A binder at this site had to cover a greasy patch of helix while also accommodating the charged side chains and loops around it. The target was a DUF2249 domain-containing protein from an unclassified Sulfurospirillum, and the binder was a nanobody, numbered here sequentially along its chain. All structures and binding effects were computational predictions; nothing was measured.

Target sequence: MSELKQEIKVEGATVAFYTYKENDFEVIEFDSSSCVPPEPMINAMLGLELLKHSQMKLVMINHRSPVGLYPKIAEHFQTKESVLADGRVKVEVFYKEGVSDKADLSDKSCNG

Starting nanobody: QVQLQESGGGLVQPGGSLRLSCAASGRTFNINIMSWFRQAPGKEREFVAVALKVRGLTFYADSVQGRFTVSRDDAKNTVYLQMNSLKPEDTAVYYCAIAIQTGPLTYEYYWGQGTQVTVSS

The predicted pose of the binder on its target:
């Protein structure tokens, strides 16, 4: 049996992260469906730092729609939300069409 | 086993400032996540700010970005919320919450009792 997903270490994350290829995308995936606030948002923001180009996407599996995340990332990212058969939410996060500047992701690590 | 003591709430005029504190005591090893939430009357509790032990990272709700500053003093197991440029819509009970890491990806959460912040002219 071949393994499609590779676990990667993400400093500060509260869940495991995985990388794999799906069609033309390099995917970074995590499952925060058992997390409590603010963990899903923490993990999502850390995961977004890993998106280096337009052929990467972040996949978040969550217990419910992460409504607090969307306005925070809307400047540079578009999202696609769907409901899985078990009732969990899947969110795919991509760079917006025509967005070529991906440097803003580094700014979230320095405030405090 | 863990107790949280919040302080610093009160009544303030719009444009004013307040500083909230939340001190943790008891079995307080490895406090990885220190955060603030708030709940306005008739509304669901919402995230405000978080301070991570990891690299001193902080994140804020969009509604408070640039006006609020979260910080932590790990020697005192205390998290602070400096609230500037307060608006009537910031009126809420503010809760602190902390997470103590008990395993590689396992956390135990504790919540304070809340402190009232009222912004009114």
């Amino acid at each position: 049996m071949s393994e499609l997903k590779q676990e990667i270490k993400v400093e500060g994350a509260t869940v495991a992260f995985y990388t794999y290829k799906e069609n033309d995308f390099e995917v970074i995936e995590f499952d925060s469906s058992s997390c409590v606030p603010p963990e899903p948002m923490i993990n999502a923001m850390l995961g977004l730092e890993l998106l280096k180009h337009s052929q990467m996407k972040l996949v978040m599996i969550n217990h419910r729609s992460p409504v607090g995340l969307y306005p925070k990332i809307a400047e540079h990212f578009q999202t696609k939300e769907s409901v899985l058969a078990d009732g969990r939410v899947k969110v795919e996060v991509f760079y917006k069409e025509g967005v070529s500047d991906k440097a803003d992701l580094s700014d979230k690590s320095c405030n405090g | 086993q863990v107790q949280l003591q919040e302080s610093g709430g009160g009544l303030v005029q719009p444009g004013g400032s307040l500083r909230l504190s939340c001190a943790a005591s008891g079995r307080t090893f490895n406090i990885n996540i220190m955060s603030w939430f708030r709940q306005a009357p008739g509304k669901e509790r919402e995230f405000v700010a978080v301070a991570l032990k990891v690299r001193g990272l902080t994140f804020y709700a969009d509604s408070v970005q640039g006006r609020f500053t979260v910080s932590r003093d790990d020697a005192k197991n205390t998290v602070y919320l400096q609230m500037n440029s307060l608006k009537p819509e910031d009126t809420a009970v503010y809760y602190c919450a902390i997470a103590i890491q008990t395993g590689p990806l396992t956390y135990e959460y504790y919540w304070g009792q809340g402190t009232q912040v009222t912004v009114s002219s």

Initially, binder Ile33, Phe47, Val50, Leu52 and Phe59 covered the target patch formed by Pro38, Met41, Ile42 and Met45, while CDR3 reached the target loop at Thr14 to Ala16. Each candidate was made from, and compared with, the best design so far, called the template.

## Candidate 1

After editing Ile33 to Gly and Ser35 to Trp in CDR1, and Phe59 to Asp in CDR2, predicted binding deteriorated sharply. No reliable complex emerged. Ile33 and Phe59 had both covered target Ile42, so lost hydrophobic surface was a plausible cause, though the bulky Trp35 could also have interfered.

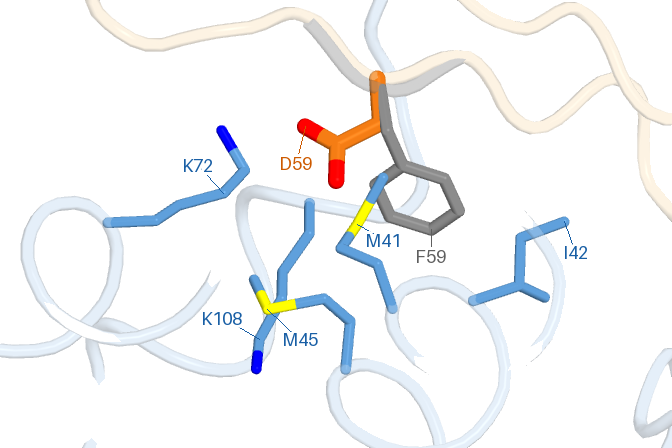
Phe59 to Asp, overlaid on the template pose near target Met41, Ile42 and Met45, with the old side chain gray, the new orange and target residues blue. Only one of the repeated predictions is pictured each time, with dashes for its possible hydrogen bonds; the text counts only contacts that most of the models share.

## Candidate 2

With Phe59 to Tyr alone, affinity was predicted to increase. The ring kept target Met41 and Met45, exchanging Ile42 for Lys72. A hydroxyl-tipped ring probably suited this boundary between methionines and a charged residue. This became the template.

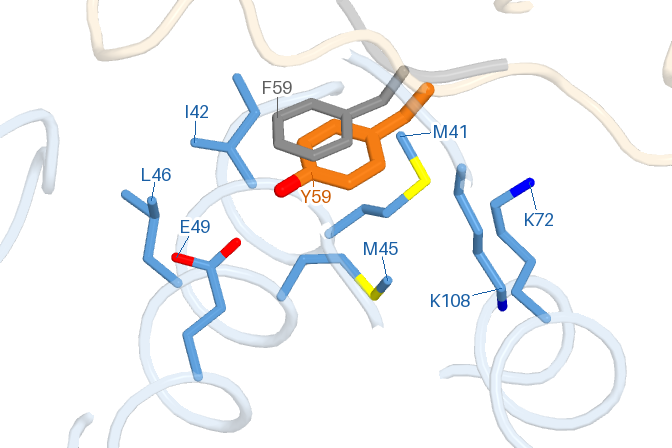
Phe59 to Tyr beside target Met41, Met45 and Lys72.

## Candidate 3

Carrying Tyr59 to Phe, plus Tyr107 to Phe and Glu108 to Asp in CDR3, the binder was expected to bind about as before. Phe59 retained only target Met45, Phe107 still lay against target Thr14, and binder position 108 stayed uninvolved. The contacts did not explain why giving up Tyr59 cost so little, and the template was kept.

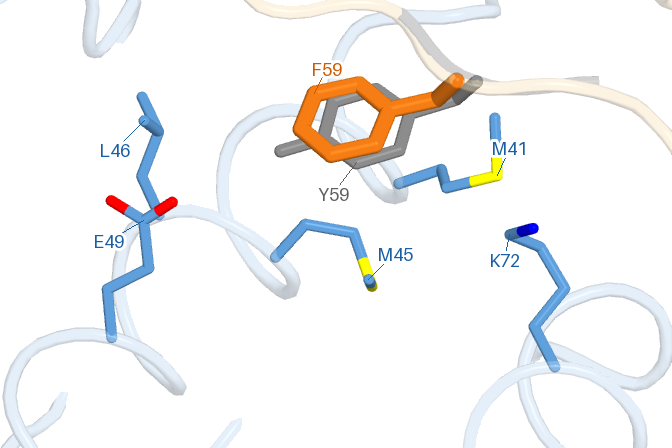
Tyr59 to Phe near target Met41, Met45 and Lys72.

## Candidate 4

For Arg55 to Pro in CDR2, Tyr59 to Phe and Tyr107 to Asp, the computed verdict was strongly detrimental. The binder could not be placed reliably. Since Phe59 had been tolerated, suspicion fell on losing Arg55's salt bridge to target Glu49 or the ring against target Thr14.

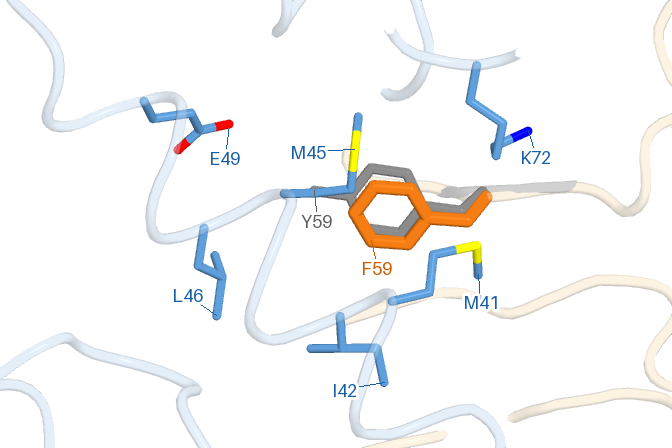
Tyr59 to Phe, overlaid on the template pose near target Met41, Met45 and Lys72.

## Candidate 5

Following Ser35 to Thr and Leu52 to Phe, the latter in CDR2, modelled binding fell steeply. Ser35 had grazed target Pro38, and Leu52 had rested on target Ile42. Either larger side chain might have crowded the patch, but the uncertain pose left this unresolved.

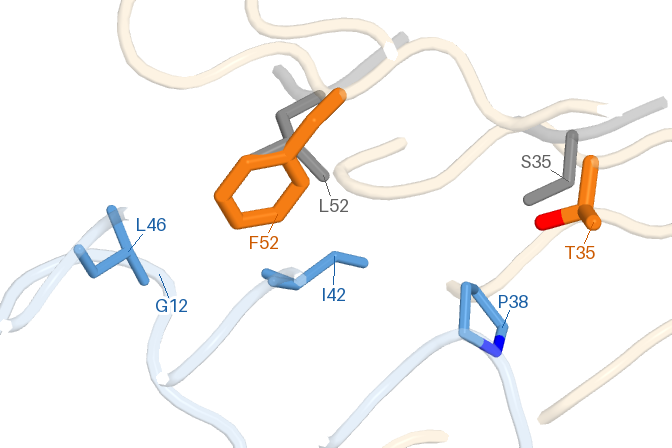
Leu52 to Phe and Ser35 to Thr near target Pro38 and Ile42.

## Candidate 6

With Leu57 to Val in CDR2 and Leu105 to Val in CDR3, affinity was expected to drop greatly. No dependable pose remained. Leu57 had only brushed the target, whereas binder Leu105 had spanned target Thr14, Val15 and Ala16, so shortening the latter seemed the likelier cause.

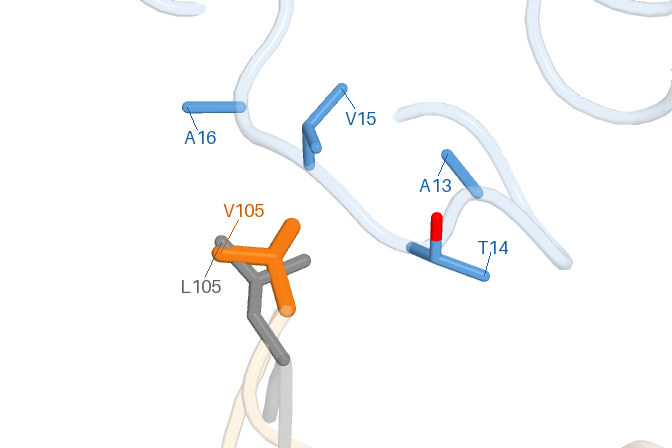
Binder Leu105 to Val beside target Thr14, Val15 and Ala16.

## Candidate 7

Given Ser35 to Asn and Thr58 to Ile in CDR2, the binder was predicted to bind less avidly. Asn35 pressed on target Pro38, and Ile58 made glancing contacts. The pose shifted, however, separating binder Phe47 from target Met41, Asp62 from target Pro71 and Leu105 from target Thr14. Those losses apparently outweighed the gains.

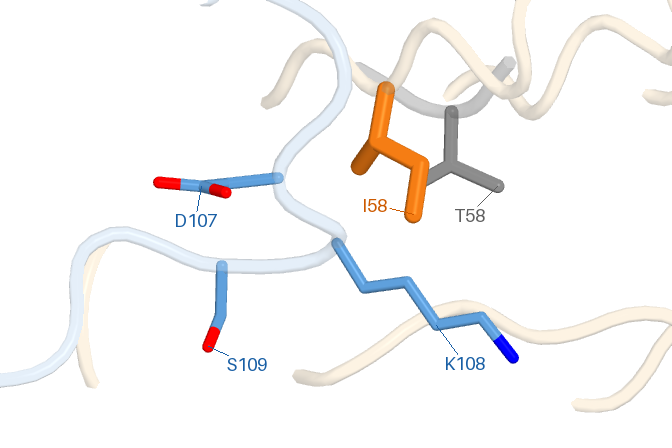
Thr58 to Ile near target Asp107, Lys108 and Ser109.

## Candidate 8

The variant with Ile33 to Thr, Thr58 to Val and Tyr107 to Ile was judged far weaker in the prediction. Its placement was uncertain. The edits put a smaller, more polar residue against target Ile42 and removed the ring beside target Thr14; either could have mattered.

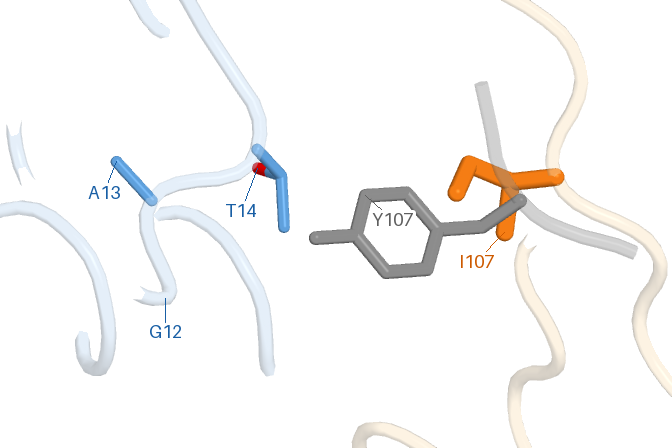
Tyr107 to Ile, overlaid on the template pose near target Thr14.

## Candidate 9

After Leu57 to His and Tyr59 to Asp, computed binding deteriorated. His57 hydrogen-bonded to target Glu49, and Asp59 formed a salt bridge with target Lys72. These polar gains apparently did not repay the lost ring over target Met41 and Met45 and the contacts that lapsed elsewhere.

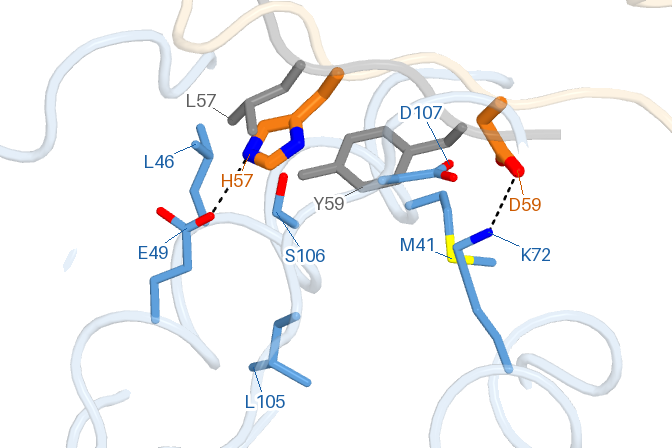
Tyr59 to Asp and Leu57 to His near target Met41, Glu49 and Lys72.

## Candidate 10

With Ile33 to Phe, Pro104 to Asp in CDR3 and Tyr107 to Phe, predicted affinity increased. Phe33 reached beyond target Ile42 to Pro38 and Glu39. Asp104 paired with target Lys9, where proline had made no lasting contact, and Phe107 stayed on target Thr14. Broader packing and the charge pair could both have helped, and all three edits entered the template.

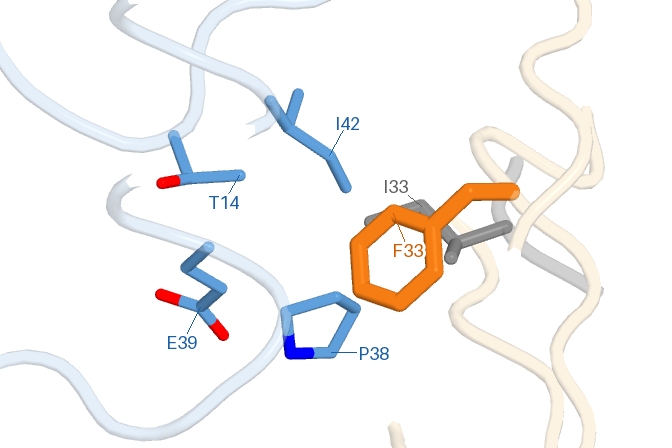
Ile33 to Phe against target Pro38, Glu39 and Ile42.

## Candidate 11

Bearing Leu52 to Glu and Leu105 to Met, the binder was expected to bind far less avidly. Glu52 abandoned target Ile42 and Leu46, Met105 lost target Thr14, and binder Phe33 and Phe37 came off target Pro38. A carboxylate was probably ill suited to the nonpolar surface that Leu52 had covered, though neither edit was tried alone.

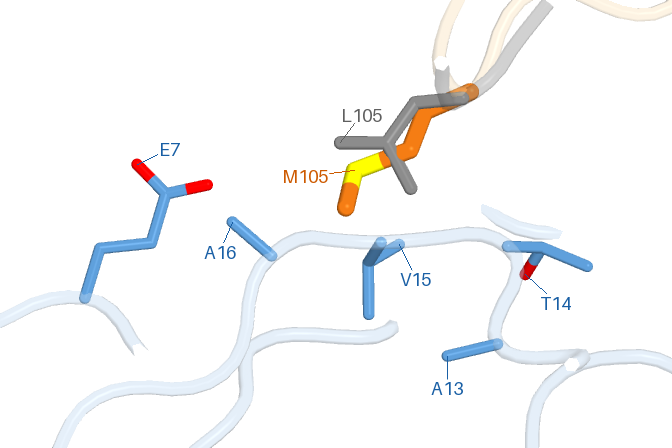
Binder Leu105 to Met beside target Thr14, Val15 and Ala16.

## Candidate 12

For Leu52 to Trp, Arg55 to Tyr and Gly56 to His, all in CDR2, the computed verdict was detrimental. Trp52 kept target Ile42 but traded Leu46 for Met45. Tyr55 replaced the salt bridge to target Glu49 with packing on Leu46 and Glu49, and His56 found no partner. Extra aromatic bulk apparently offered no advantage here.

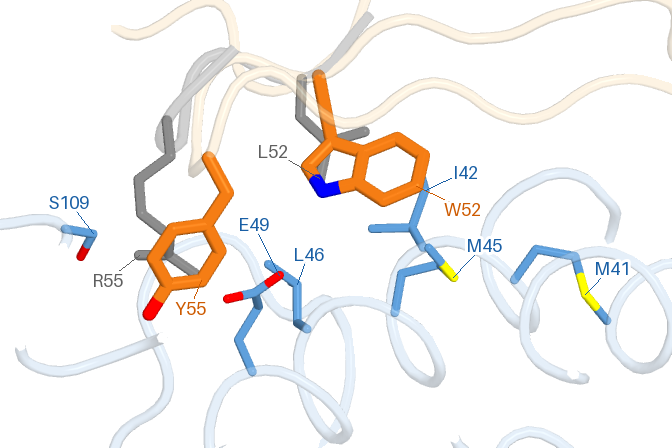
Arg55 to Tyr and Leu52 to Trp near target Ile42, Met45, Leu46 and Glu49.

## Candidate 13

After Phe33 to Glu alone, predicted binding deteriorated severely. The complex lost any well-defined arrangement. The ring had covered target Pro38, Glu39 and Ile42, so glutamate probably both removed packing and brought like charges together.

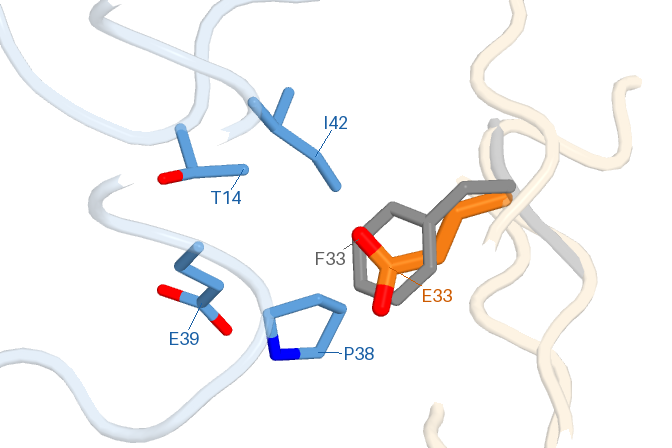
Phe33 to Glu, overlaid on the template pose near target Pro38, Glu39 and Ile42.

## Candidate 14

With Arg55 to His and Gly56 to Ser, affinity was expected to stay roughly level. His55 lay against target Glu49 without a salt bridge, Ser56 stayed uninvolved, and binder Leu57 gained target Met45. The salt bridge thus seemed dispensable in this setting. Neither edit was carried forward.

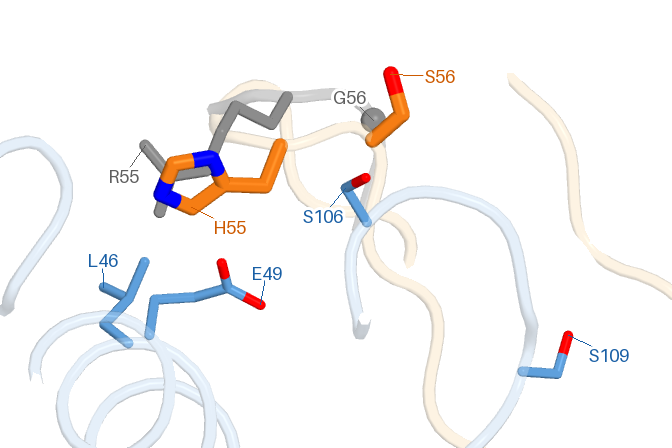
Arg55 to His and Gly56 to Ser near target Leu46 and Glu49.

## Candidate 15

Given Arg55 to Phe and Asp104 to Lys, the binder was predicted to hold the target less well. Phe55 rested on target Leu46 and Glu49, while Lys104 made no steady contact. The salt bridges to target Glu49 and Lys9 were both gone. Because His55 had been tolerated, the charge reversal near Lys9 was a reasonable, unproven suspect.

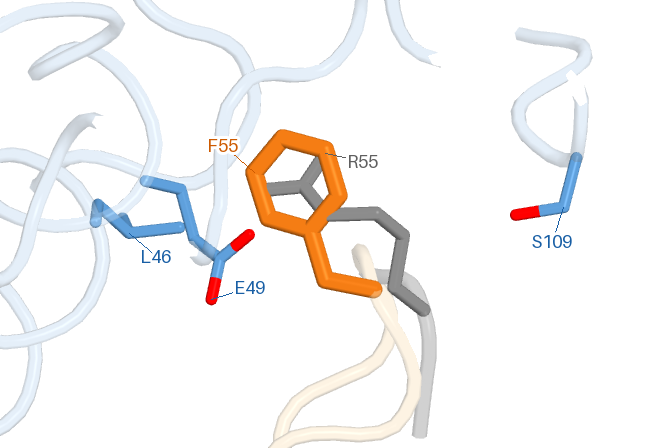
Arg55 to Phe beside target Leu46 and Glu49.

## Candidate 16

The variant with Phe33 to Tyr and Val50 to Trp in CDR2 was computed to be beneficial. Tyr33 preserved the ring's packing and added a hydrogen bond to target Glu39. Trp50 extended valine's coverage of target Pro38 and Ile42 to Met45, and binder Asp62 gained a salt bridge with target Lys72. Both edits joined the template, their separate contributions unknown.

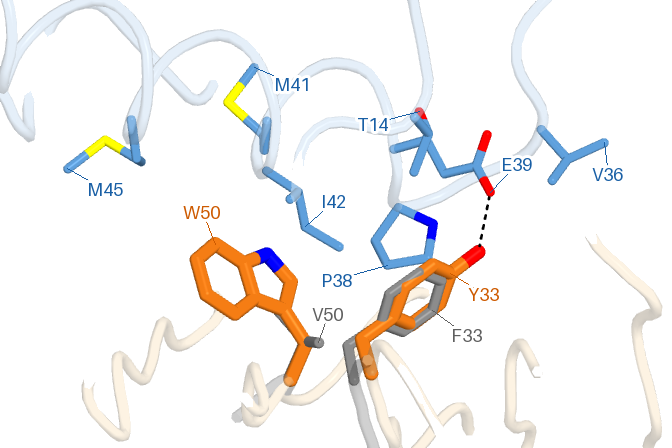
Phe33 to Tyr and Val50 to Trp against target Pro38, Glu39, Ile42 and Met45.

## Candidate 17

After Phe107 to Val alone, modelled binding deteriorated drastically. No credible pose was found. Although the ring's only steady partner had been target Thr14, its breadth probably mattered there or supported CDR3's shape. This fitted the earlier losses in candidates carrying Asp107 or Ile107.

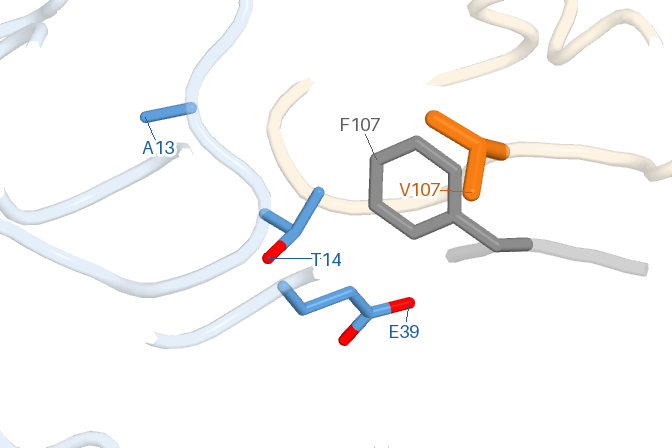
Binder Phe107 to Val near target Ala13, Thr14 and Glu39.

## Candidate 18

With Trp50 to Tyr and Leu57 to Arg, affinity was predicted to rise. Tyr50 kept target Pro38 and Ile42 and exchanged Met45 for Met41. Where leucine had merely grazed the surface, Arg57 formed a salt bridge with target Glu49 and lay against target Ser106. Binder Arg55 also gained target Glu11 as a partner. Better charge matching plausibly contributed, and the pair was adopted.

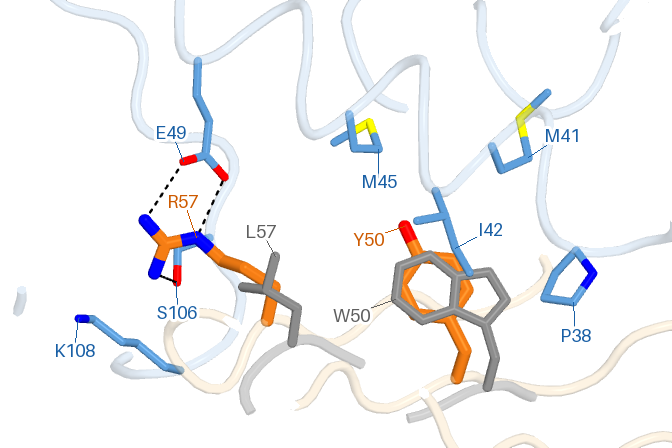
Trp50 to Tyr and Leu57 to Arg near target Pro38, Met41, Ile42 and Glu49.

## Candidate 19

Carrying Tyr33 to Ile, Arg57 to Leu and Tyr59 to Phe, the binder was expected to bind much less avidly. Its pose became unreliable. These reversions removed the groups that had bonded to target Glu39, Glu49 and the Gly68 backbone. All three residues had been tolerated in the starting design, so their effect probably depended on the edits made since.

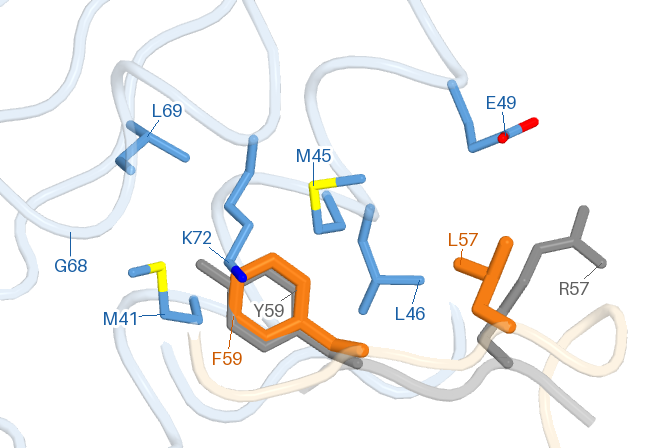
Tyr59 to Phe and Arg57 to Leu near target Met41, Met45, Glu49 and Gly68.

## The resulting design

Candidate 18 was the best overall, with a confidently modelled interface and far better predicted binding than the start. It carried Ile33 to Tyr, Val50 to Tyr, Leu57 to Arg, Phe59 to Tyr, Pro104 to Asp and Tyr107 to Phe.

Final nanobody: QVQLQESGGGLVQPGGSLRLSCAASGRTFNINYMSWFRQAPGKEREFVAYALKVRGRTYYADSVQGRFTVSRDDAKNTVYLQMNSLKPEDTAVYYCAIAIQTGDLTFEYYWGQGTQVTVSS

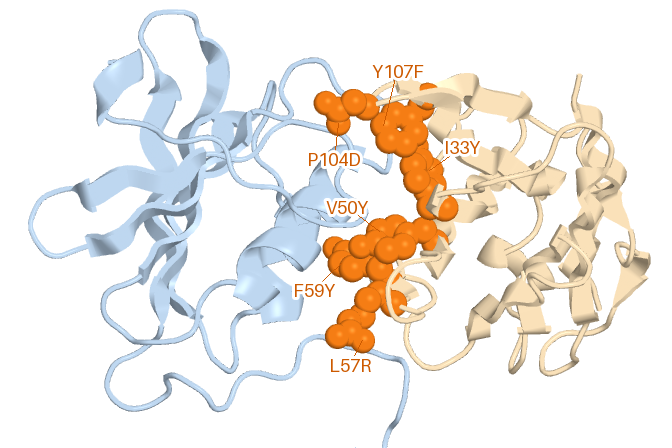
The final complex, with the target pale blue, the binder pale orange and side chains differing from the start as orange spheres.

## What the predictions favored

The predictions favored aromatic cover over target Pro38, Met41, Ile42 and Met45, supplied by binder Tyr33, Tyr50 and Tyr59 alongside framework Phe37 and Phe47. Tyrosine suited the margins, where Tyr33 could hydrogen-bond to target Glu39 and Tyr59 to the Gly68 backbone. On the target loop around Thr14, they favored leucine at binder position 105 and a ring at 107. Leucine also remained preferred at 52, although replacements at 52 and 105 were only tested alongside other edits.

Charge was best placed around the rim, with binder Arg55 and Arg57 facing target Glu49, Arg55 also reaching Glu11, and Asp62 facing target Lys72. The case for Asp104 was weaker, since its salt bridge to target Lys9 was absent from the final interface.

The clearest edits to avoid were glutamate at binder position 33 and valine at 107, each strongly unfavorable alone. Acids at 52 or 59, larger residues at 35 and rings at 52 appeared only in combinations predicted to bind worse.